# Mutating a nanobody against a GrdX family protein

A leucine on a short helix sits at the heart of this site on a bacterial GrdX family protein, where the nanobody's CDR1 and CDR3 loops both reach it. Beside the helix run strands that meet CDR3. All structures and changes in binding described here are computed, not measured.

Target sequence: MERVIITNNPRVLSQYEKVIYIDSDMRDVLVKTRSLIHSGSRLVTYPLGASLRVLFSPYRSIVVDVGDGDMDLEHVEIIETSIVKYDQHMNTRNVDVKNASDYAFIDLELLKSALVESGQAVG

Starting nanobody: QVQLQESGGGLVQAGGSLRLSCAASGTTLKIIYMGWYRQAPGKERELVAGIISSGTAVYADSVKSRFTISRDNAKNTVYLQMNSLKPEDTAVYYCAAVLRRYIVQRYWGQGTQVTVSS

Computed backbone of the complex, before any changes:
């Protein structure tokens, strides 16, 4: 399996090599992740993170281990639930494009932190 | 294979300006990102500025008000306008391009020297 970042964030694209870049909105990052999980990839990071405040962000980075093995049903549930939660949250709200550059920076910092935490778990 | 040709480097007095250019050739694939990075002797390579094909740009904090990145998608060329240059901007400046593939592919130029004298 190869560890890859699924992202629409140009700050992440500028600094990381193993990237699947999505030139679209955050929802399309979630949808691409879902496609990978259904095909046998595994989540390394949670798709929506810990804070719902960042759901107004136009940017998201999700780390997966890309593979073609058996589907991990727990990870399928996580990504499907994440998409439902995203849709419910954003149904009546707007993406905060005014602060997009700050959100790009926040997404990168959250990604760096998540990679540090998850790098110890590969055992 | 992708070739990146930087130009526009040189010697300039502090407070002066330079304009760097980088042209990409040797591919029919979309170049989704082009960027400038720099490396001073004994230091690690650092991002200066980058720009995606839609025009969204990112900048290092140290250059944000002084440098402007732009690109010409038709020519696969990226530009860096460097104003109010300081001696600490002295470095080799590298162009990078990222091609749209399943997993992105990053290519580097050979670098161009920028020297800012006090």
């Amino acid at each position: 399996m190869e560890r890859v970042i699924i992202t629409n964030n140009p700050r992440v694209l500028s600094q990381y090599e193993k990237v699947i870049y999505i030139d679209s909105d955050m929802r399309d990052v979630l949808v691409k992740t879902r496609s990978l999980i259904h095909s046998g990839s595994r989540l390394v990071t949670y798709p929506l993170g810990a804070s719902l405040r960042v759901l107004f962000s136009p940017y998201r980075s999700i780390v997966v281990d890309v593979g073609d093995g058996d589907m991990d049903l727990e990870h399928v549930e996580i990504i499907e639930t994440s998409i439902v939660k995203y849709d419910q949250h954003m149904n009546t709200r707007n993406v905060d494009v005014k602060n997009a550059s700050d959100y790009a920076f926040i997404d990168l910092e959250l990604l760096k932190s998540a990679l540090v935490e998850s790098g110890q778990a590969v055992g | 294979q992708v070739q990146l040709q930087e130009s526009g480097g040189g010697l300039v007095q502090a407070g002066g300006s330079l304009r760097l250019s980088c042209a990409a050739s040797g591919t029919t694939l979309k170049i989704i990102y082009m960027g400038w990075y720099r490396q001073a002797p004994g230091k690690e390579r650092e991002l200066v500025a980058g720009i995606i094909s839609s025009g969204t740009a990112v900048y290092a904090d140290s250059v944000k008000s002084r440098f402007t990145i732009s690109r010409d998608n038709a020519k696969n060329t990226v530009y860096l306008q460097m104003n109010s240059l300081k001696p600490e901007d002295t470095a080799v400046y590298y162009c990078a391009a990222v091609l749209r593939r399943y997993i992105v592919q990053r290519y580097w130029g050979q670098g161009t020297q920028v020297t800012v004298s006090s």

Numbering is sequential along each chain and follows no antibody scheme. Residues belong to the nanobody unless marked as the target's. Each variant is compared with its parent, the best design so far.

## Y102→L

True or false: Y102→L changes predicted binding very little.

Result: True, and the parent stays. At this CDR3 position, leucine rests against target I20 just as tyrosine does, suggesting that the contact needs neither a ring nor a hydroxyl.

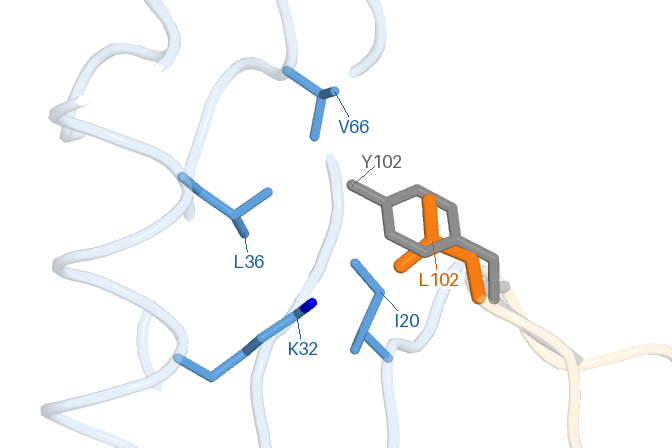
Y102→L, with the old side chain gray, the new one orange, and target I20, K32, L36 and V66 blue. Here and below, any dashes link polar atoms that lie close in one sampled model; the text goes by what most predictions agree on, which may be fewer bonds.

## I32→M/Y59→Q

After I32→M/Y59→Q, how well does the nanobody bind?

Result: Far less well than the parent, by prediction. In the parent, CDR1's I32 lies against target L13 and Y21, while the backbone of CDR2's Y59 hydrogen-bonds to target R11. The variant cannot be placed reliably, and neither mutation can be singled out.

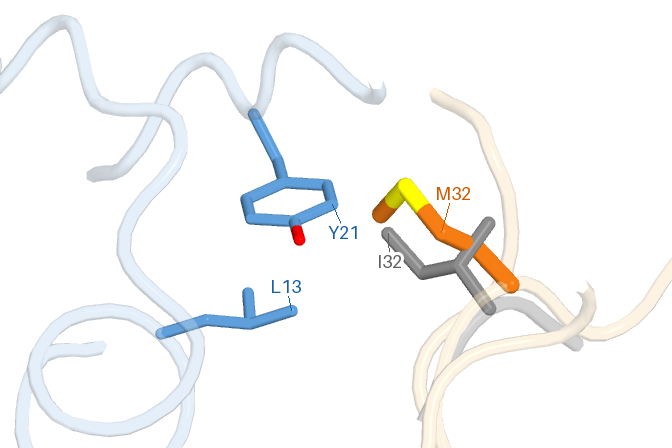
I32→M beside target L13 and Y21.

## R106→I

Does the R106→I variant show enhanced affinity over the parent?

Result: No, predicted affinity is greatly diminished. R106 in CDR3 hydrogen-bonds to the backbone of target L13 and Y16, and lies along target E17, forming a salt bridge. Isoleucine's side chain offers neither donors nor charge, which may explain why no dependable binding mode emerges.

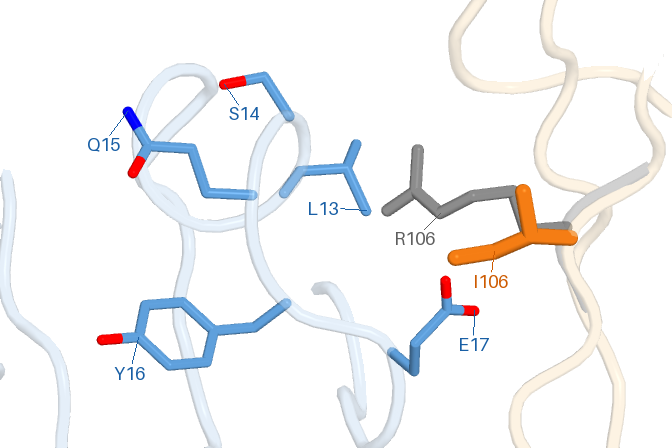
R106→I laid onto the parent's pose, near target L13, Y16 and E17.

## I103→H/V104→L

Does I103→H/V104→L help or hurt?

Result: It hurts predicted binding badly. In the parent's CDR3, I103 contacts target V4 and K18, while V104 nestles against target L13 and V19 and shares a backbone hydrogen bond with the latter. The variant's placement is uncertain. Histidine's polar ring, leucine's extra bulk or both could be responsible.

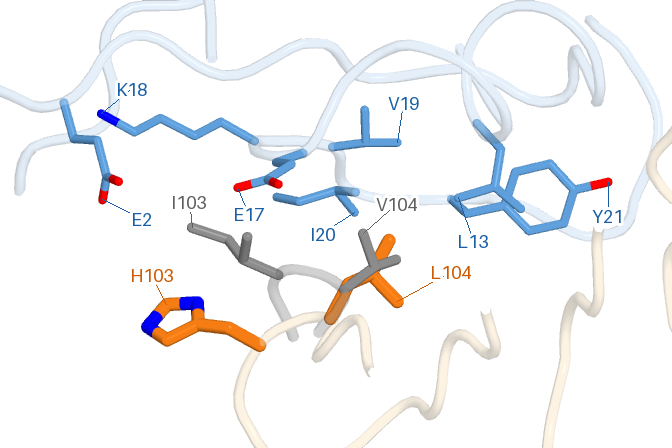
I103→H/V104→L near target L13, K18, V19 and I20.

## R106→V

True or false: compared with the parent, R106→V makes little difference to binding.

Result: False; predicted binding deteriorates sharply, with no clear docking position. Valine is smaller than isoleucine but also fares poorly, pointing to the loss of arginine's hydrogen bonds and charge more than to crowding.

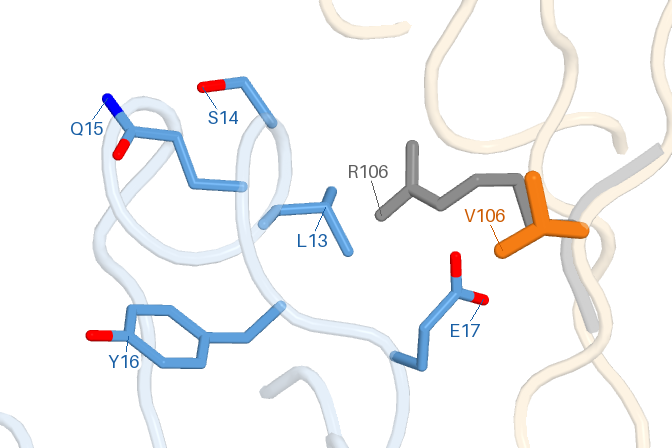
R106→V laid onto the parent's pose, beside target L13 through E17.

## Y59→Q/R106→N

How well does the nanobody bind after Y59→Q/R106→N?

Result: It is expected to bind much less well, and its orientation is unresolved. Asparagine can donate hydrogen bonds, but is neutral and probably too short to replace arginine against target L13, Y16 and E17. Y59→Q may also contribute.

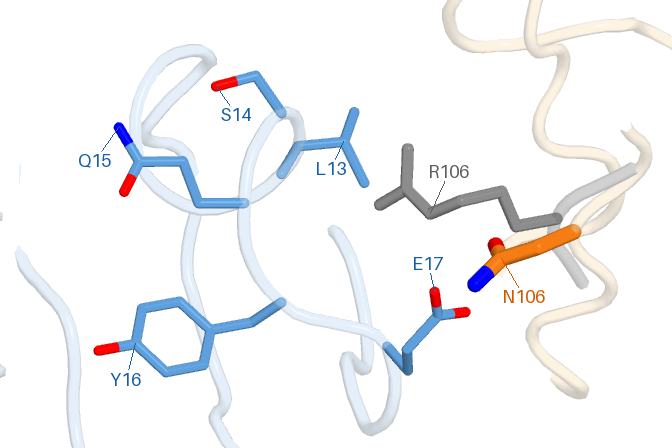
R106→N laid onto the parent's pose, near target L13, Y16 and E17.

## T56→A/I103→L

Does T56→A/I103→L enhance affinity over the parent?

Result: No, computed affinity falls steeply. T56 in CDR2 only grazes target P10 and Y59, and alanine makes no lasting contact. L103 still meets target V4 but trades target K18 for I20. Side-chain branching may therefore matter at 103, though the two mutations' effects cannot be separated.

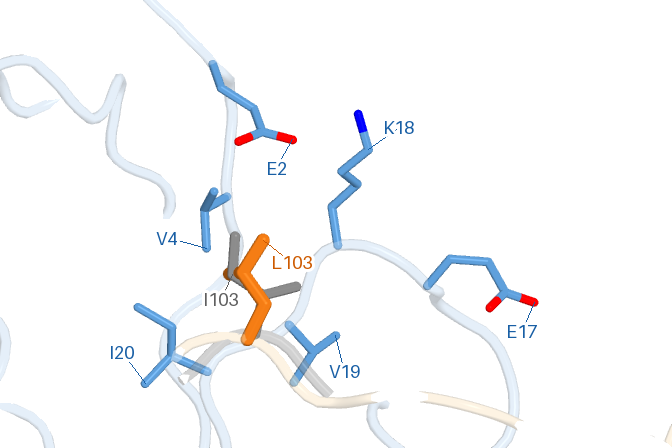
I103→L near target V4, K18 and I20.

## I103→P

Does I103→P help or hurt?

Result: It hurts predicted binding. Proline gives up isoleucine's contacts with target V4 and K18 and merely brushes target V19. Its ring, tied back to the main chain, probably lacks the reach to cover this strand surface.

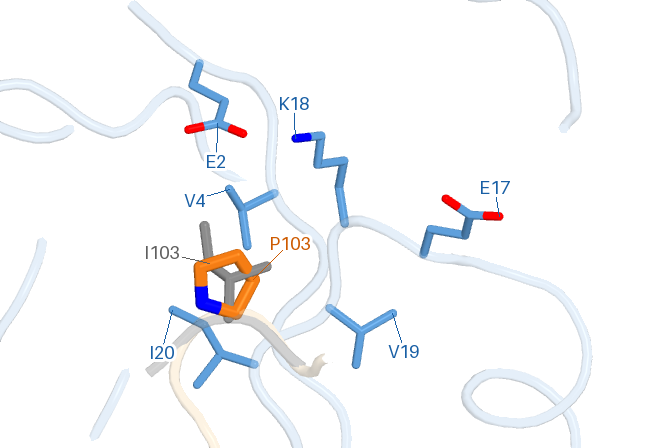
I103→P near target V4, K18 and V19.

## I103→F

True or false: I103→F leaves binding nearly unchanged.

Result: False; modelled binding deteriorates greatly, and no trustworthy complex emerges. Phenylalanine is hydrophobic too, so the surface formed by target V4 and K18 appears to select for shape and size as well.

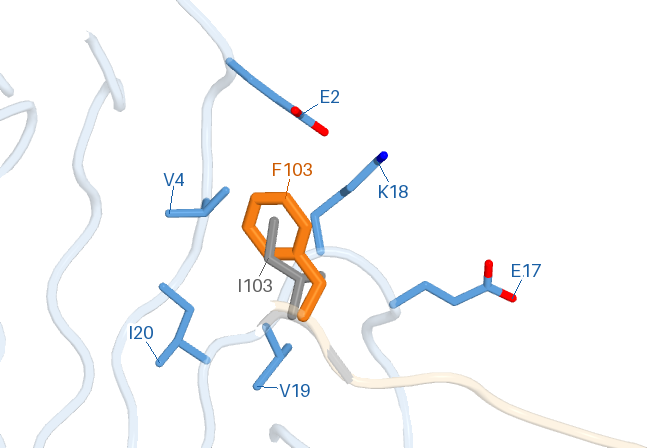
I103→F near target V4, K18 and I20.

## Y102→A/I103→F

With Y102→A/I103→F, how well does the nanobody bind?

Result: Far less well, according to the prediction, which leaves its position in doubt. Alanine removes the ring that meets target I20, but this does not rescue its bulky neighbour. Since I103→F is damaging alone, alanine's own effect is unknown.

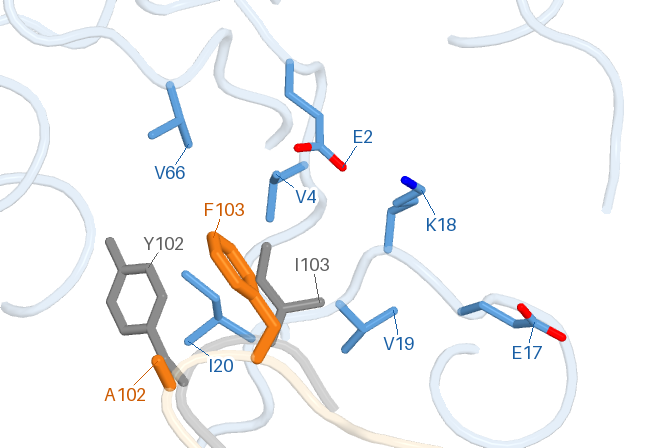
Y102→A/I103→F near target V4, K18, I20 and V66.

## Y102→K

Does the Y102→K variant show enhanced affinity over the parent?

Result: Yes, predicted affinity is enhanced, and K102 is carried forward. Tyrosine sits against target I20, whereas lysine only skims target V19 and I20, so the contacts do not explain the gain. A flexible, charged residue may suit a position partly exposed to water.

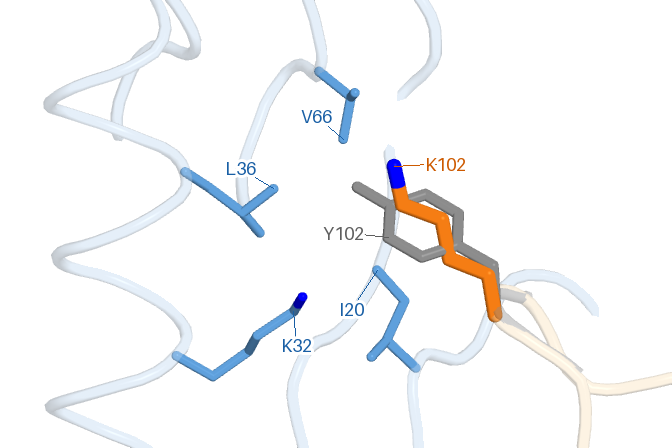
Y102→K near target I20, K32, L36 and V66.

## S54→R

Does S54→R help or hurt?

Result: It helps predicted binding, and R54 joins K102 in the parent. Serine at this CDR2 position has no consistent partner on the target. Arginine reaches target D23, lying against it and forming a salt bridge, so its length and positive charge probably extend the interface.

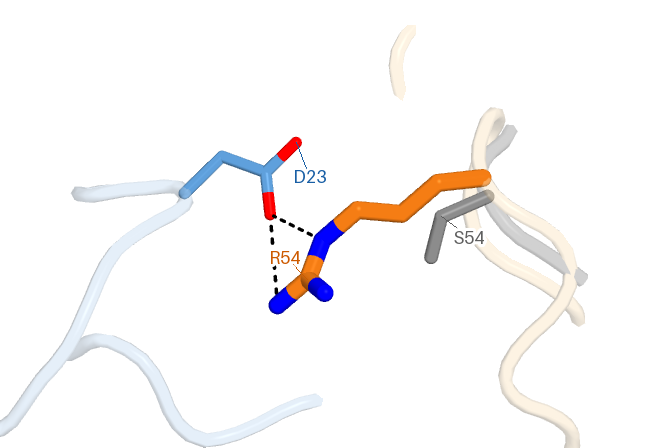
S54→R beside target D23.

## V104→T

True or false: V104→T has little effect on binding.

Result: False; predicted binding deteriorates severely. Threonine keeps the backbone pairing with target V19 and adds a hydrogen bond to that residue's backbone, but loses valine's packing with target L13 and V19. The two side chains are similar in shape, so nonpolar contact seems worth more here than an added hydrogen bond.

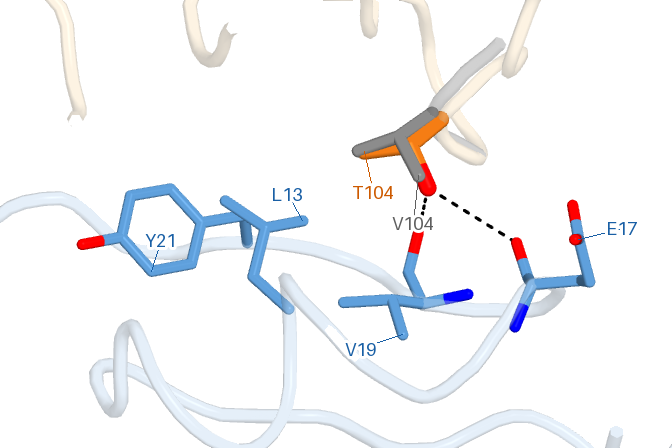
V104→T near target L13, V19 and Y21.

## S53→N/V104→M

After S53→N/V104→M, how well does the nanobody bind?

Result: Much less well in the prediction, with no settled arrangement on the target. The parent's S53, in CDR2, has only a glancing contact with target D23. Methionine may be too long for valine's place beside target L13 and V19, but neither mutation is tested alone.

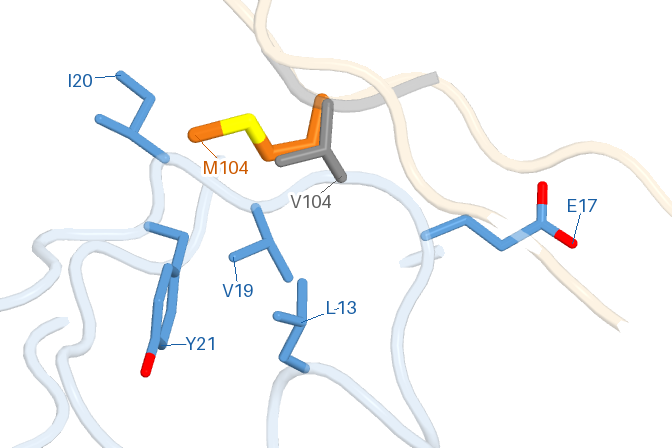
V104→M near target L13, V19 and Y21.

## Y33→F/V58→I

Does Y33→F/V58→I give higher affinity than the parent?

Result: Yes, computed affinity rises, and both mutations are kept. F33 in CDR1 retains tyrosine's contacts with target L13 and S14, and I58 in CDR2 retains valine's with target P10 and R11. I32 also regains its packing against target L13. Shedding a hydroxyl and adding a carbon may improve the nonpolar fit along the helix, though the credit belongs to the pair.

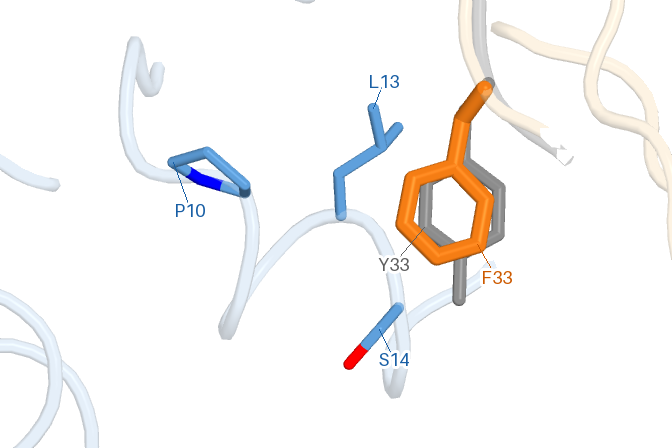
Y33→F beside target P10, L13 and S14.

## I103→S

Does I103→S help or hurt?

Result: It greatly hurts predicted binding. Small, polar serine loses hold of target V4 and K18, and neighbouring V104 loses its backbone hydrogen bond with target V19. A new hydrogen bond from R100 to the backbone of target Y21 does not compensate. Isoleucine's packing may help keep CDR3 aligned with the target strand.

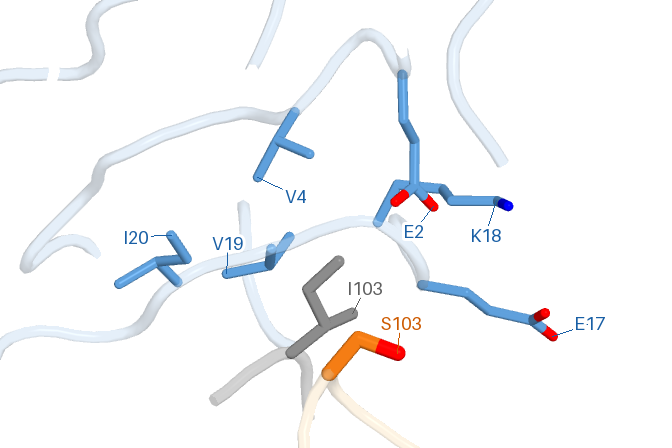
I103→S near target V4, K18 and V19.

## T56→I

True or false: T56→I changes predicted binding very little.

Result: True, so the parent keeps T56. Threonine lightly touches target Y59, and isoleucine adds only a faint contact with target P10. The position seems too peripheral for extra hydrophobic surface to matter.

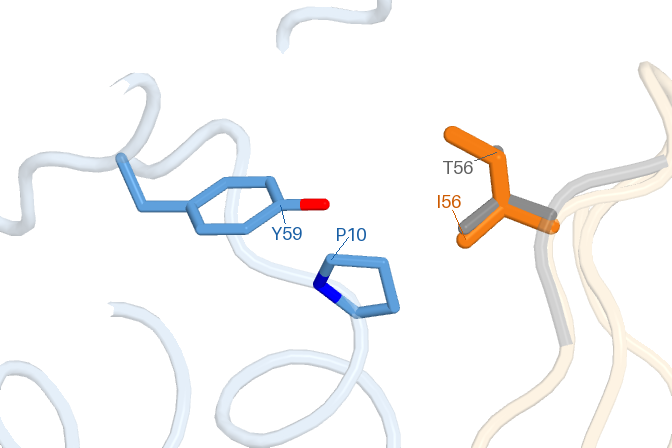
T56→I near target P10 and Y59.

## Y33→F/S54→R/V58→I/Y102→K

The best design overall carries these four mutations. It is predicted to bind far better than the starting nanobody, and its interface is modelled with confidence.

Final sequence: QVQLQESGGGLVQAGGSLRLSCAASGTTLKIIFMGWYRQAPGKERELVAGIISRGTAIYADSVKSRFTISRDNAKNTVYLQMNSLKPEDTAVYYCAAVLRRKIVQRYWGQGTQVTVSS

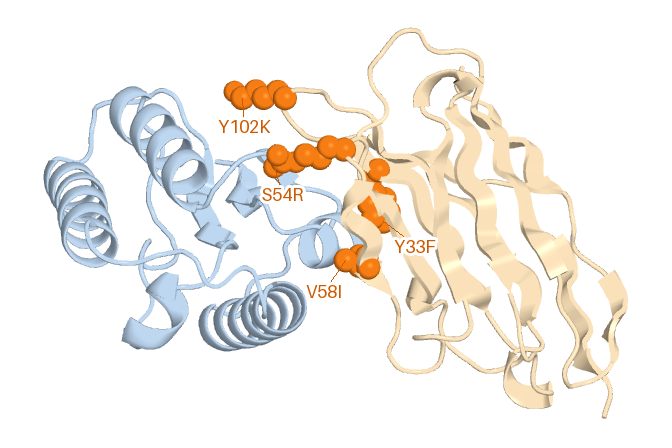
The whole final complex, with the target pale blue, the nanobody pale orange and the mutated side chains as orange spheres.

## What this target wants from a binder

Along the target's strands, the predictions favor two β-branched, nonpolar residues: I103 against target V4 and K18, and V104 against target L13 and V19, with a backbone hydrogen bond to the latter. They also favor arginine at 106. Its hydrogen bonds to the backbone of target L13 and Y16 persist in the final design, although its salt bridge to target E17 does not.

Over the helix, they favor hydrophobic cover from I32, F33, L47, I52 and I58, alongside hydrogen bonds from Y37 to the backbone of target S14 and from the nanobody's Y59 backbone to target R11. At the edges, they prefer arginine at 54, paired with target D23, and lysine at 102, which rests against target I20 in the final complex.

The predictions argue against aromatic, small polar or proline replacements at 103, a polar side chain at 104, and short hydrophobic residues at 106. Leucine at 103 and larger residues at 104 also look unfavorable, though that evidence comes only from paired mutations.